# Reading an antibody interface, side chain by side chain

The surface covered by this antibody Fv combines helices, neighbouring strands and a short connecting loop. It belongs to a polyhydroxyalkanoic acid system protein from Pseudomonadota. All structures and binding effects here are a structure prediction model's presumably reasonable guesses, not measurements.

Target sequence: MSIEQTTINLGDEYDNALRDALRAVLLNNKAMGVDTSWGIGGSQEIAMSKVRLGDGLITIESETYIGLTISGPKQIVEKLAEEVRKELNPSSD

Starting antibody: VH: QVQLQQSGPRLVRPSQTLSLTCAISGDSITDPFREWSWIRQSPSRGLEWLGRTIFFPFPHNDYAVSVKSRITVNPDTSRNQFTLQLNSVTPEDTALYYCARADVSGSGYYIAYWGQGTLVTVSS VL: QSALTQPASVSGSPGQSITISCTGTSSDIGYRDYVSWYQQHPDKAPKVLLYDVSKRPSGVSSRFSGSKSGNTASLTISGLQAEDQADYHCSSLTRNLRWVFGGGTKLTVL

The predicted pose of the binder on its target:
């Protein structure tokens, strides 16, 4: 079965509130880590983590000057992005 | 079998840095389903979480607001251990210090393992 | 100063049930379901009794149960036994996943 893929940039890779929100959303959705890697390319920090949510694989990337992104099946990625926004603004339900 | 073994000095003079080490056996410090914390206990404040090092989704450290200007938690992946450094200590930092492993998974989030505890006295 | 409020002490007789409360805020207990309870005997490290409000790890007696309503979590110990005499600590994660603890409750079994 073919699943449409998408990538959403969540914001600044060094934003602590954003990183906390993403972690909370991943844990609340019972994400399971699959693979992680870290690296520095020249003067830039690059990190990637792959997580599984049910049958879907989500790639999370943190890259200097690019930001914090999530990629994977569109339905899952859009749901996660919306949940991250709610975590950052919990009173605006 | 998972064990957390603490080491470090038990007496530290005011204004100096408190340093403790927690060695991990039977587990990996980089496991994405673990958090590695320092927690202290005193009669006046009870249990107090100080900070942690984690590797999910990316490696980073988090610190309690009360100590974040003075604390560093450092993982050492090659030795499978992590350290606490608390700068500029005062007698109010006298406490029983624990390292701890929190388990983080879809089936639970709690502090599963504690080290043996190190009573650190800050005094001249 | 503890972020969560527990009674300083409670007591009960063998066979009775007792309940220990743990009150936080809408930014911790009221926001997330990551409440845990720890039993601590003298000169020992704490040991987890309950997590995620009401779940028991393997090996923990079903006499220990937990619940939560609003900003208050509760630990209930039924069929009280002498060995239950200990300190009990509640804990929660804040909205940004930082651990906070209650001040602890000393349980005396008479």
């Amino acid at each position: 079965m073919s699943i449409e893929q998408t990538t959403i940039n969540l914001g600044d890779e060094y934003d602590n509130a954003l990183r906390d929100a993403l972690r909370a959303v991943l844990l609340n959705n019972k994400a399971m880590g699959v693979d992680t890697s870290w690296g520095i390319g020249g003067s830039q920090e690059i990190a990637m983590s792959k997580v599984r949510l049910g049958d879907g694989l989500i790639t999370i990337e943190s890259e200097t000057y690019i930001g914090l992104t999530i990629s994977g099946p569109k339905q899952i990625v859009e749901k996660l992005a919306e949940e991250v926004r709610k975590e950052l603004n919990p009173s605006s339900d | 079998q998972v064990q957390l073994q603490q080491s470090g000095p038990r007496l530290v003079r005011p204004s100096q840095t408190l340093s403790l080490t927690c060695a991990i056996s039977g587990d990996s410090i980089t496991d994405p389903f673990r958090e590695w914390s320092w927690i202290r206990q005193s009669p006046s404040r009870g249990l107090e979480w100080l900070g942690r090092t984690i590797f999910f989704p990316f490696p980073h450290n988090d610190y309690a607001v009360s100590v974040k200007s003075r604390i560093t938690v450092n993982p050492d992946t090659s030795r499978n251990q992590f350290t606490l450094q608390l700068n500029s200590v005062t007698p109010e930092d006298t406490a029983l210090y624990y390292c701890a492993r929190a388990d983080v998974s879809g089936s639970g989030y709690y502090i599963a393992y504690w080290g043996q505890g190190t009573l650190v006295t800050v005094s001249s | 100063q503890s972020a969560l409020t527990q009674p300083a002490s409670v007591s009960g007789s063998p066979g009775q049930s007792i309940t220990i409360s743990c009150t936080g805020t809408s930014s911790d207990i009221g926001y997330r379901d990551y409440v845990s309870w720890y039993q601590q005997h003298p000169d020992k490290a704490p040991k987890v009794l309950l997590y995620d409000v009401s779940k028991r790890p393997s090996g923990v007696s079903s006499r220990f149960s937990g619940s939560k309503s609003g900003n208050t979590a509760s630990l209930t110990i039924s069929g009280l036994q002498a060995e239950d005499q200990a300190d009990y600590h509640c804990s929660s994660l804040t909205r940004n996943l930082r651990w906070v603890f209650g001040g602890g409750t000393k349980l005396t079994v008479l």

Numbering runs sequentially along each chain, without an antibody numbering scheme. Binder residues are marked heavy or light, and all others belong to the target. Each step is compared with the current lead, initially the starting antibody.

## The heavy and light loops across helices and strands

What happens with heavy F56E + light Y31H, in CDR-H2 and CDR-L1?

Prediction: The ranking is about the same, so the start remains the current lead. Heavy E56 keeps the backbone hydrogen bond to target R23 and trades packing against L26, L27 and V51 for hydrogen bonds to T36 and S49. Light H31 loses the tyrosine's bond to target E87. Gains and losses may cancel.

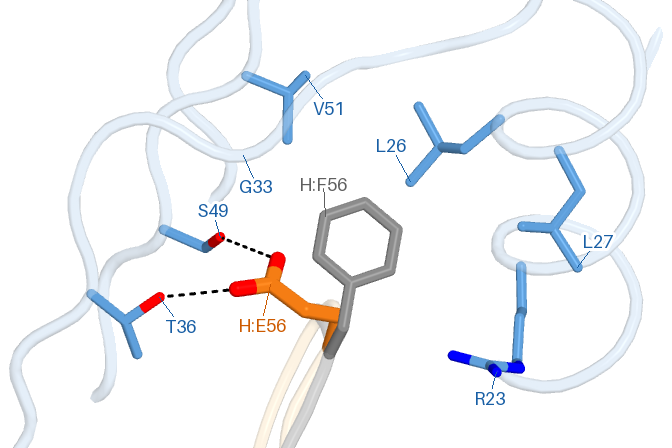
Heavy F56E, old side chain gray and new orange, with target residues including L26, T36 and S49 in blue. Here and below, any dashes link polar atoms that lie close in one sampled model; only those that persist from model to model count as bonds in the text.

How does light R98H, in CDR-L3, fare?

Prediction: It ranks lower and is dropped. The arginine forms a salt bridge with target D20, while histidine finds no lasting partner, probably because it is shorter and mostly uncharged.

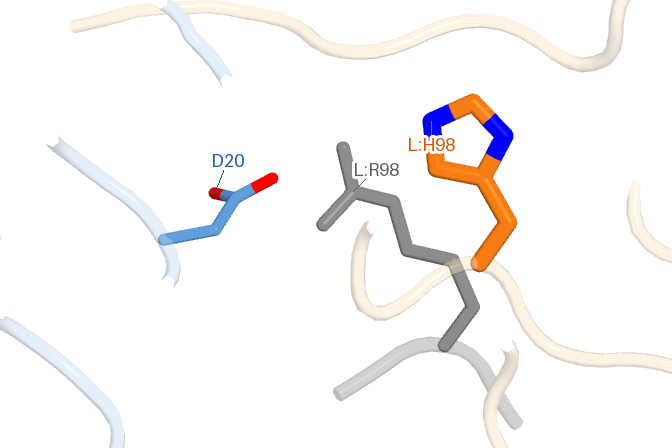
Light R98H with target D20.

What follows from heavy P32R + light R32K, one in each chain's first CDR?

Prediction: Predicted affinity rises, and the pair enters the current lead. Where proline makes no steady contact, heavy R32 hydrogen-bonds to target strand residues T36 and S49. Light K32 gives up a salt bridge with target E87 and rests against N28. The new arginine's reach plausibly helps, but neither substitution is tested alone.

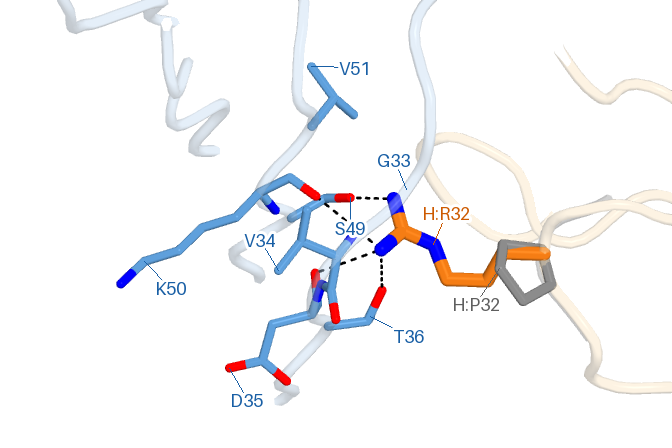
Heavy P32R with target G33, T36, S49 and their neighbours.

Where does heavy P57F + light L97Q, in CDR-H2 and CDR-L3, land?

Prediction: It comes out behind in the prediction. Heavy F57 adds packing against target L22 and I60 but loses the backbone hydrogen bond to S49, while light Q97 still meets target A24. Proline's rigid ring may hold the loop in a shape that suits the strand.

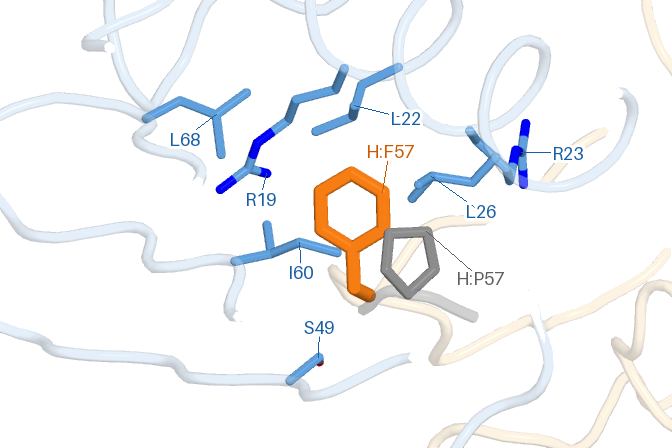
Heavy P57F among target L22, R23, L26, S49 and I60.

## Around the target's connecting loop

What do the smaller polar side chains of heavy F33T + light K32N do?

Prediction: The ranking holds about level, and the current lead stays. Heavy T33, in CDR-H1, loses the ring's packing on target M32 and only grazes G33, while light K32N loosens the contact with target N28. New contacts elsewhere, including a hydrogen bond from heavy H60 to target R23, may compensate.

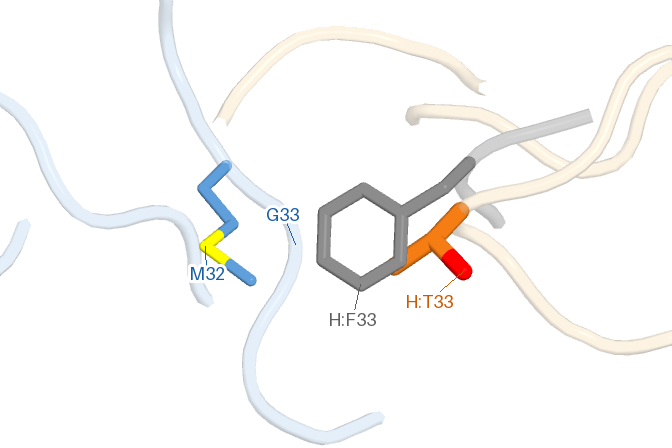
Heavy F33T beside target M32 and G33.

And heavy G106Y + heavy Y109I, both in CDR-H3?

Prediction: The modelled interaction is essentially unchanged, and neither is kept. Heavy Y106 lies against target K30 and M32, and heavy I109 against target L27. Meanwhile CDR-H2 loses packing on target L26 and L27, so contact seems to be redistributed.

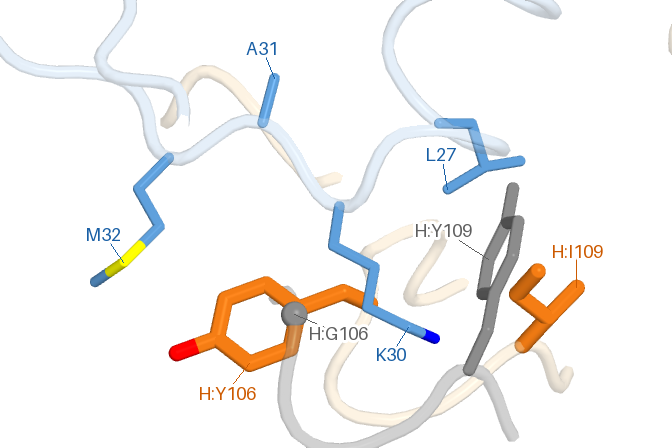
Heavy G106Y + heavy Y109I with target L27, K30, A31 and M32.

How does heavy F33L + heavy R52K, in CDR-H1 and CDR-H2, compare?

Prediction: It roughly ties with the current lead, which stands. Leucine lets go of target M32 and G33, again suggesting that the ring's packing is dispensable. Lysine, like arginine, leaves a positive charge near target R23.

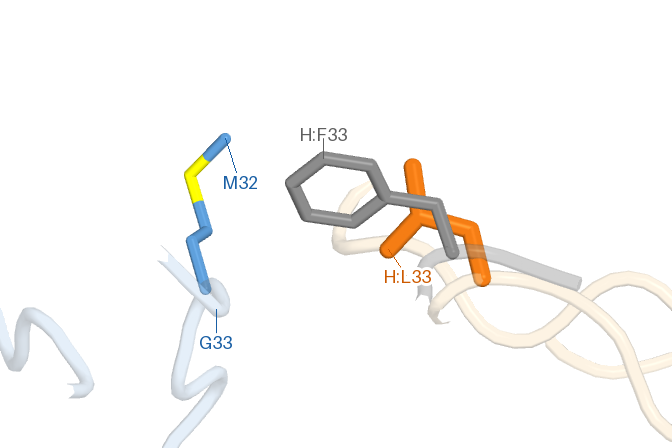
Heavy F33L with target M32 and G33.

What about heavy G106S alone?

Prediction: It is predicted to strengthen binding and is carried forward. Serine, like glycine, only brushes target K30, so its own contacts do not explain the gain. Heavy I54 and heavy F58 regain packing on target R23 and E61 respectively, perhaps through a small shift in pose.

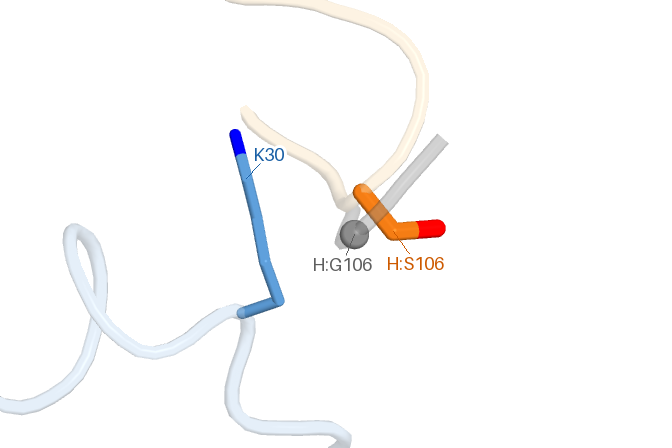
Heavy G106S near target K30.

## The helical face and its neighbouring strands

What comes of heavy I54L + light Y31F, in CDR-H2 and CDR-L1?

Prediction: Predicted affinity falls sharply. Heavy L54 still leans on target R23, but light F31, lacking the hydroxyl, loses hydrogen bonds to target N28 and E87. That loss is a possible cause, though the earlier pair containing light Y31H is tolerated, and leucine's different branching may also matter.

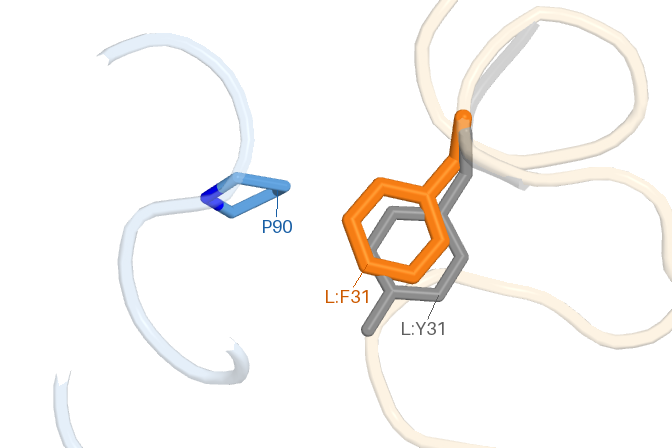
Light Y31F near target P90, with the old binder laid onto the new pose.

How does the design respond to heavy Y109M + light R98G, in the two third CDRs?

Prediction: It ranks far lower. Methionine only skims target L27, where tyrosine packs, and glycine removes the salt bridge to target D20. This agrees with light R98H, although the two substitutions' shares cannot be separated.

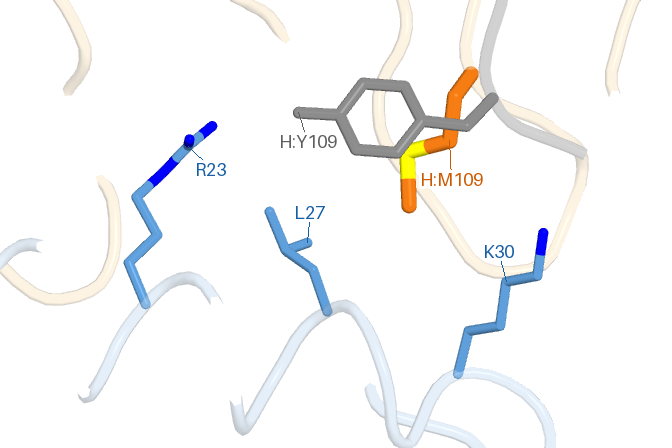
Heavy Y109M with target R23, L27 and K30.

What is the effect of heavy F33S + heavy Y109F?

Prediction: The pair comes out ahead in the prediction and joins the current lead. Heavy S33 leaves target M32 and G33, and heavy F56 picks up contact with the latter. Heavy F109 keeps a ring against target L27. A wholly nonpolar ring may suit that leucine, but the credit belongs to the pair.

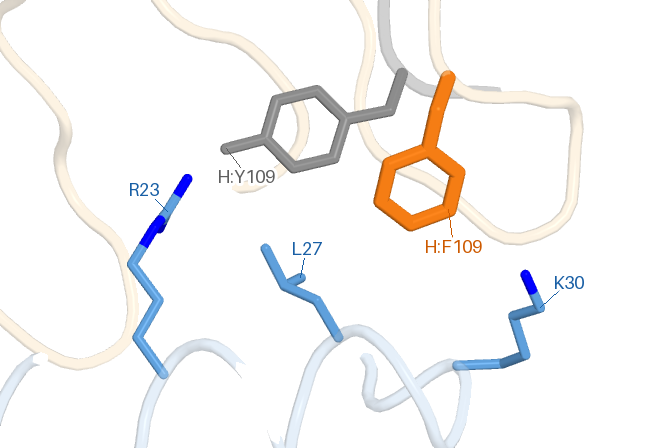
Heavy Y109F with target R23, L27 and K30.

What if CDR-H2 carries heavy F58L?

Prediction: Predicted affinity hardly moves, and phenylalanine stays. Leucine retains packing on target A47, M48, S49 and I60 while losing E61 and S62. A smaller hydrophobic side chain apparently covers enough of these strands.

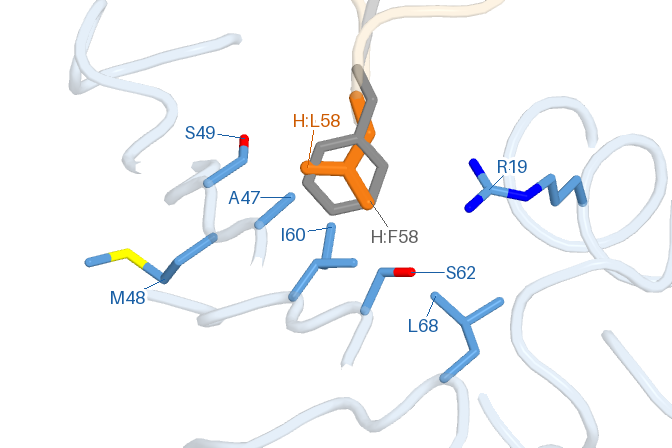
Heavy F58L against target A47, M48, S49, I60 and S62.

Where does light Y34V, in CDR-L1, place the design?

Prediction: The modelled interaction gets much weaker. Valine cannot make the tyrosine's hydrogen bond to target N28, and light Y31 also loses its hold on target E87. Light Y34 may therefore both engage the target and help position its own loop.

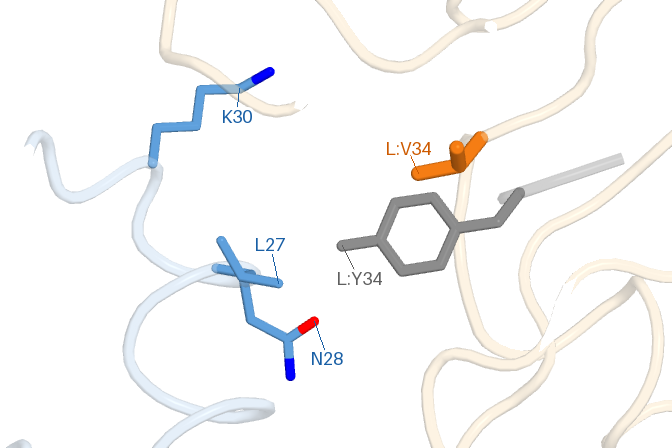
Light Y34V with target L27, N28 and K30.

What does heavy R52N + heavy S106V bring?

Prediction: It ranks lower. Asparagine removes a like charge near target R23, which ought to help, and valine keeps the packing that serine now makes on target K30. Heavy V104 loses target L27, but so it does with the tolerated heavy F58L, leaving no clear explanation in the contacts.

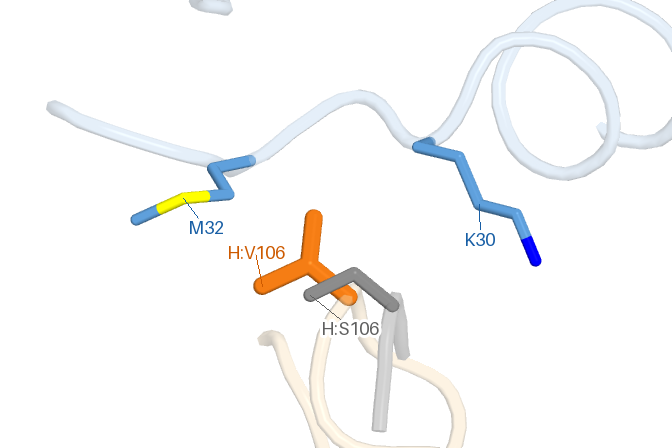
Heavy S106V beside target K30 and M32.

## CDR-H2 and the other binding loops

How does heavy F58H + heavy H60T, both in CDR-H2, turn out?

Prediction: It is predicted to weaken binding. Of the phenylalanine's partners, heavy H58 keeps only target A47 and I60. Heavy H60T swaps a glancing contact with target N16 for one with R19. Since leucine is tolerated at heavy position 58, histidine's polarity is a likelier problem than its size.

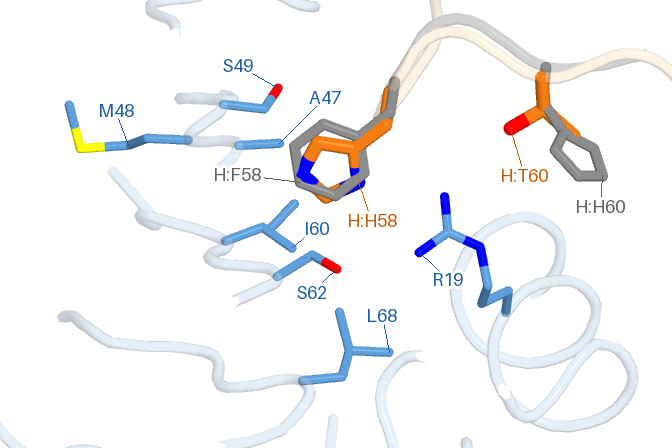
Heavy F58H + heavy H60T with target R19, A47, S49 and I60.

And heavy F109V, in CDR-H3?

Prediction: Predicted affinity falls. Valine still meets target L27, but heavy F56 loses both its packing there and its backbone hydrogen bond to target R23. A larger side chain may support the surrounding interface better.

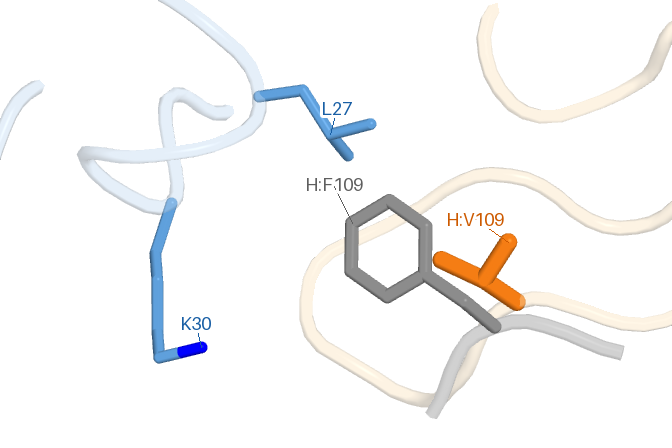
Heavy F109V with target L27 and K30.

What happens when heavy I54E + light Y34K adds a charge to each chain?

Prediction: The design comes out far behind in the prediction. Heavy E54 gains a salt bridge with target R23 and light K34 keeps a hydrogen bond to target N28, so the direct contacts do not explain the drop. Stripping water from the new charges may cost more than these bonds repay.

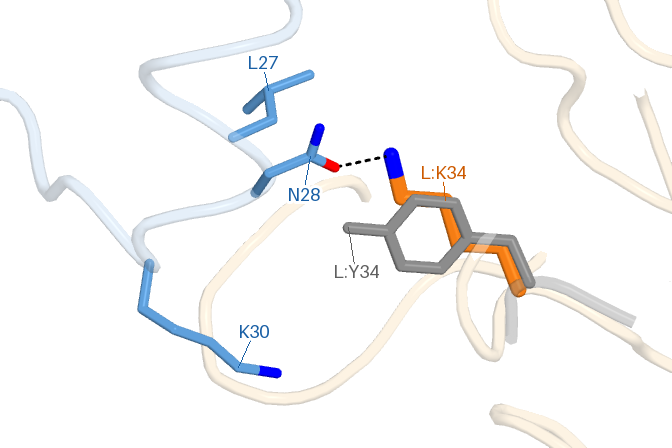
Light Y34K with target L27, N28 and K30.

What results from heavy P59V + light K32T, in CDR-H2 and CDR-L1?

Prediction: It ranks far lower, and the antibody can no longer be placed reliably on the target. Beforehand, light K32 rests on target N28 and heavy P59 has no lasting contact. The proline may shape its loop, but an uncertain structure cannot settle the cause.

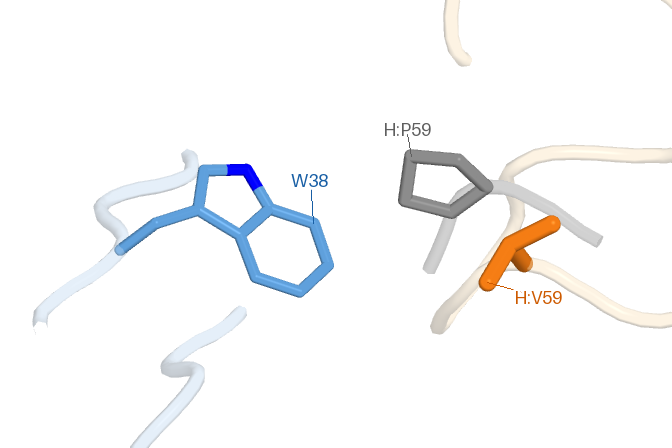
Heavy P59V with target W38.

## What this surface asks of a binder

The best design overall carries heavy P32R + heavy F33S + heavy G106S + heavy Y109F + light R32K. It ranks far higher than the start, with a confidently predicted interface.

Final antibody: VH: QVQLQQSGPRLVRPSQTLSLTCAISGDSITDRSREWSWIRQSPSRGLEWLGRTIFFPFPHNDYAVSVKSRITVNPDTSRNQFTLQLNSVTPEDTALYYCARADVSSSGFYIAYWGQGTLVTVSS VL: QSALTQPASVSGSPGQSITISCTGTSSDIGYKDYVSWYQQHPDKAPKVLLYDVSKRPSGVSSRFSGSKSGNTASLTISGLQAEDQADYHCSSLTRNLRWVFGGGTKLTVL

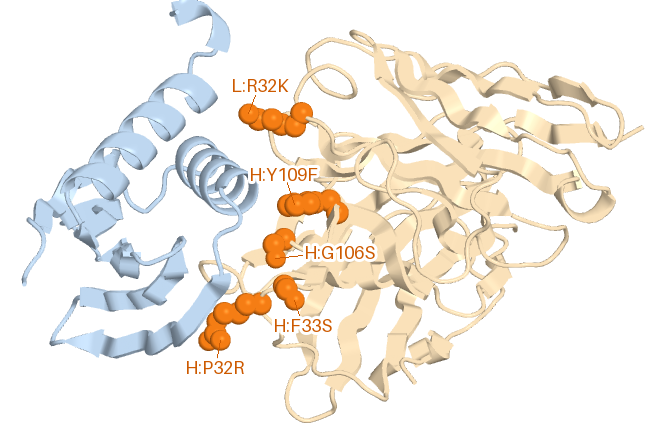
The final complex, target pale blue and binder pale orange, with side chains that differ from the start as orange spheres.

On the heavy chain, the predictions favor hydrophobic cover: heavy F56 and P57 over target L26 and its neighbours, phenylalanine or leucine at heavy 58 on the strands, and a large nonpolar side chain such as heavy F109 against target L27. Around these, the best-ranked combination has heavy R32 reaching target T36 and a small serine at heavy 106, while heavy 33 needs no ring.

On the light chain, they favor specific polar partners: light R98 for target D20, and tyrosines at light 31 and 34 for target N28, the first also reaching E87. They disfavor shortening light R98, putting valine at light 34 or heavy 109 and, on the evidence of paired substitutions, replacing the CDR-H2 prolines or adding charges at heavy 54 and light 34, even when a new salt bridge forms.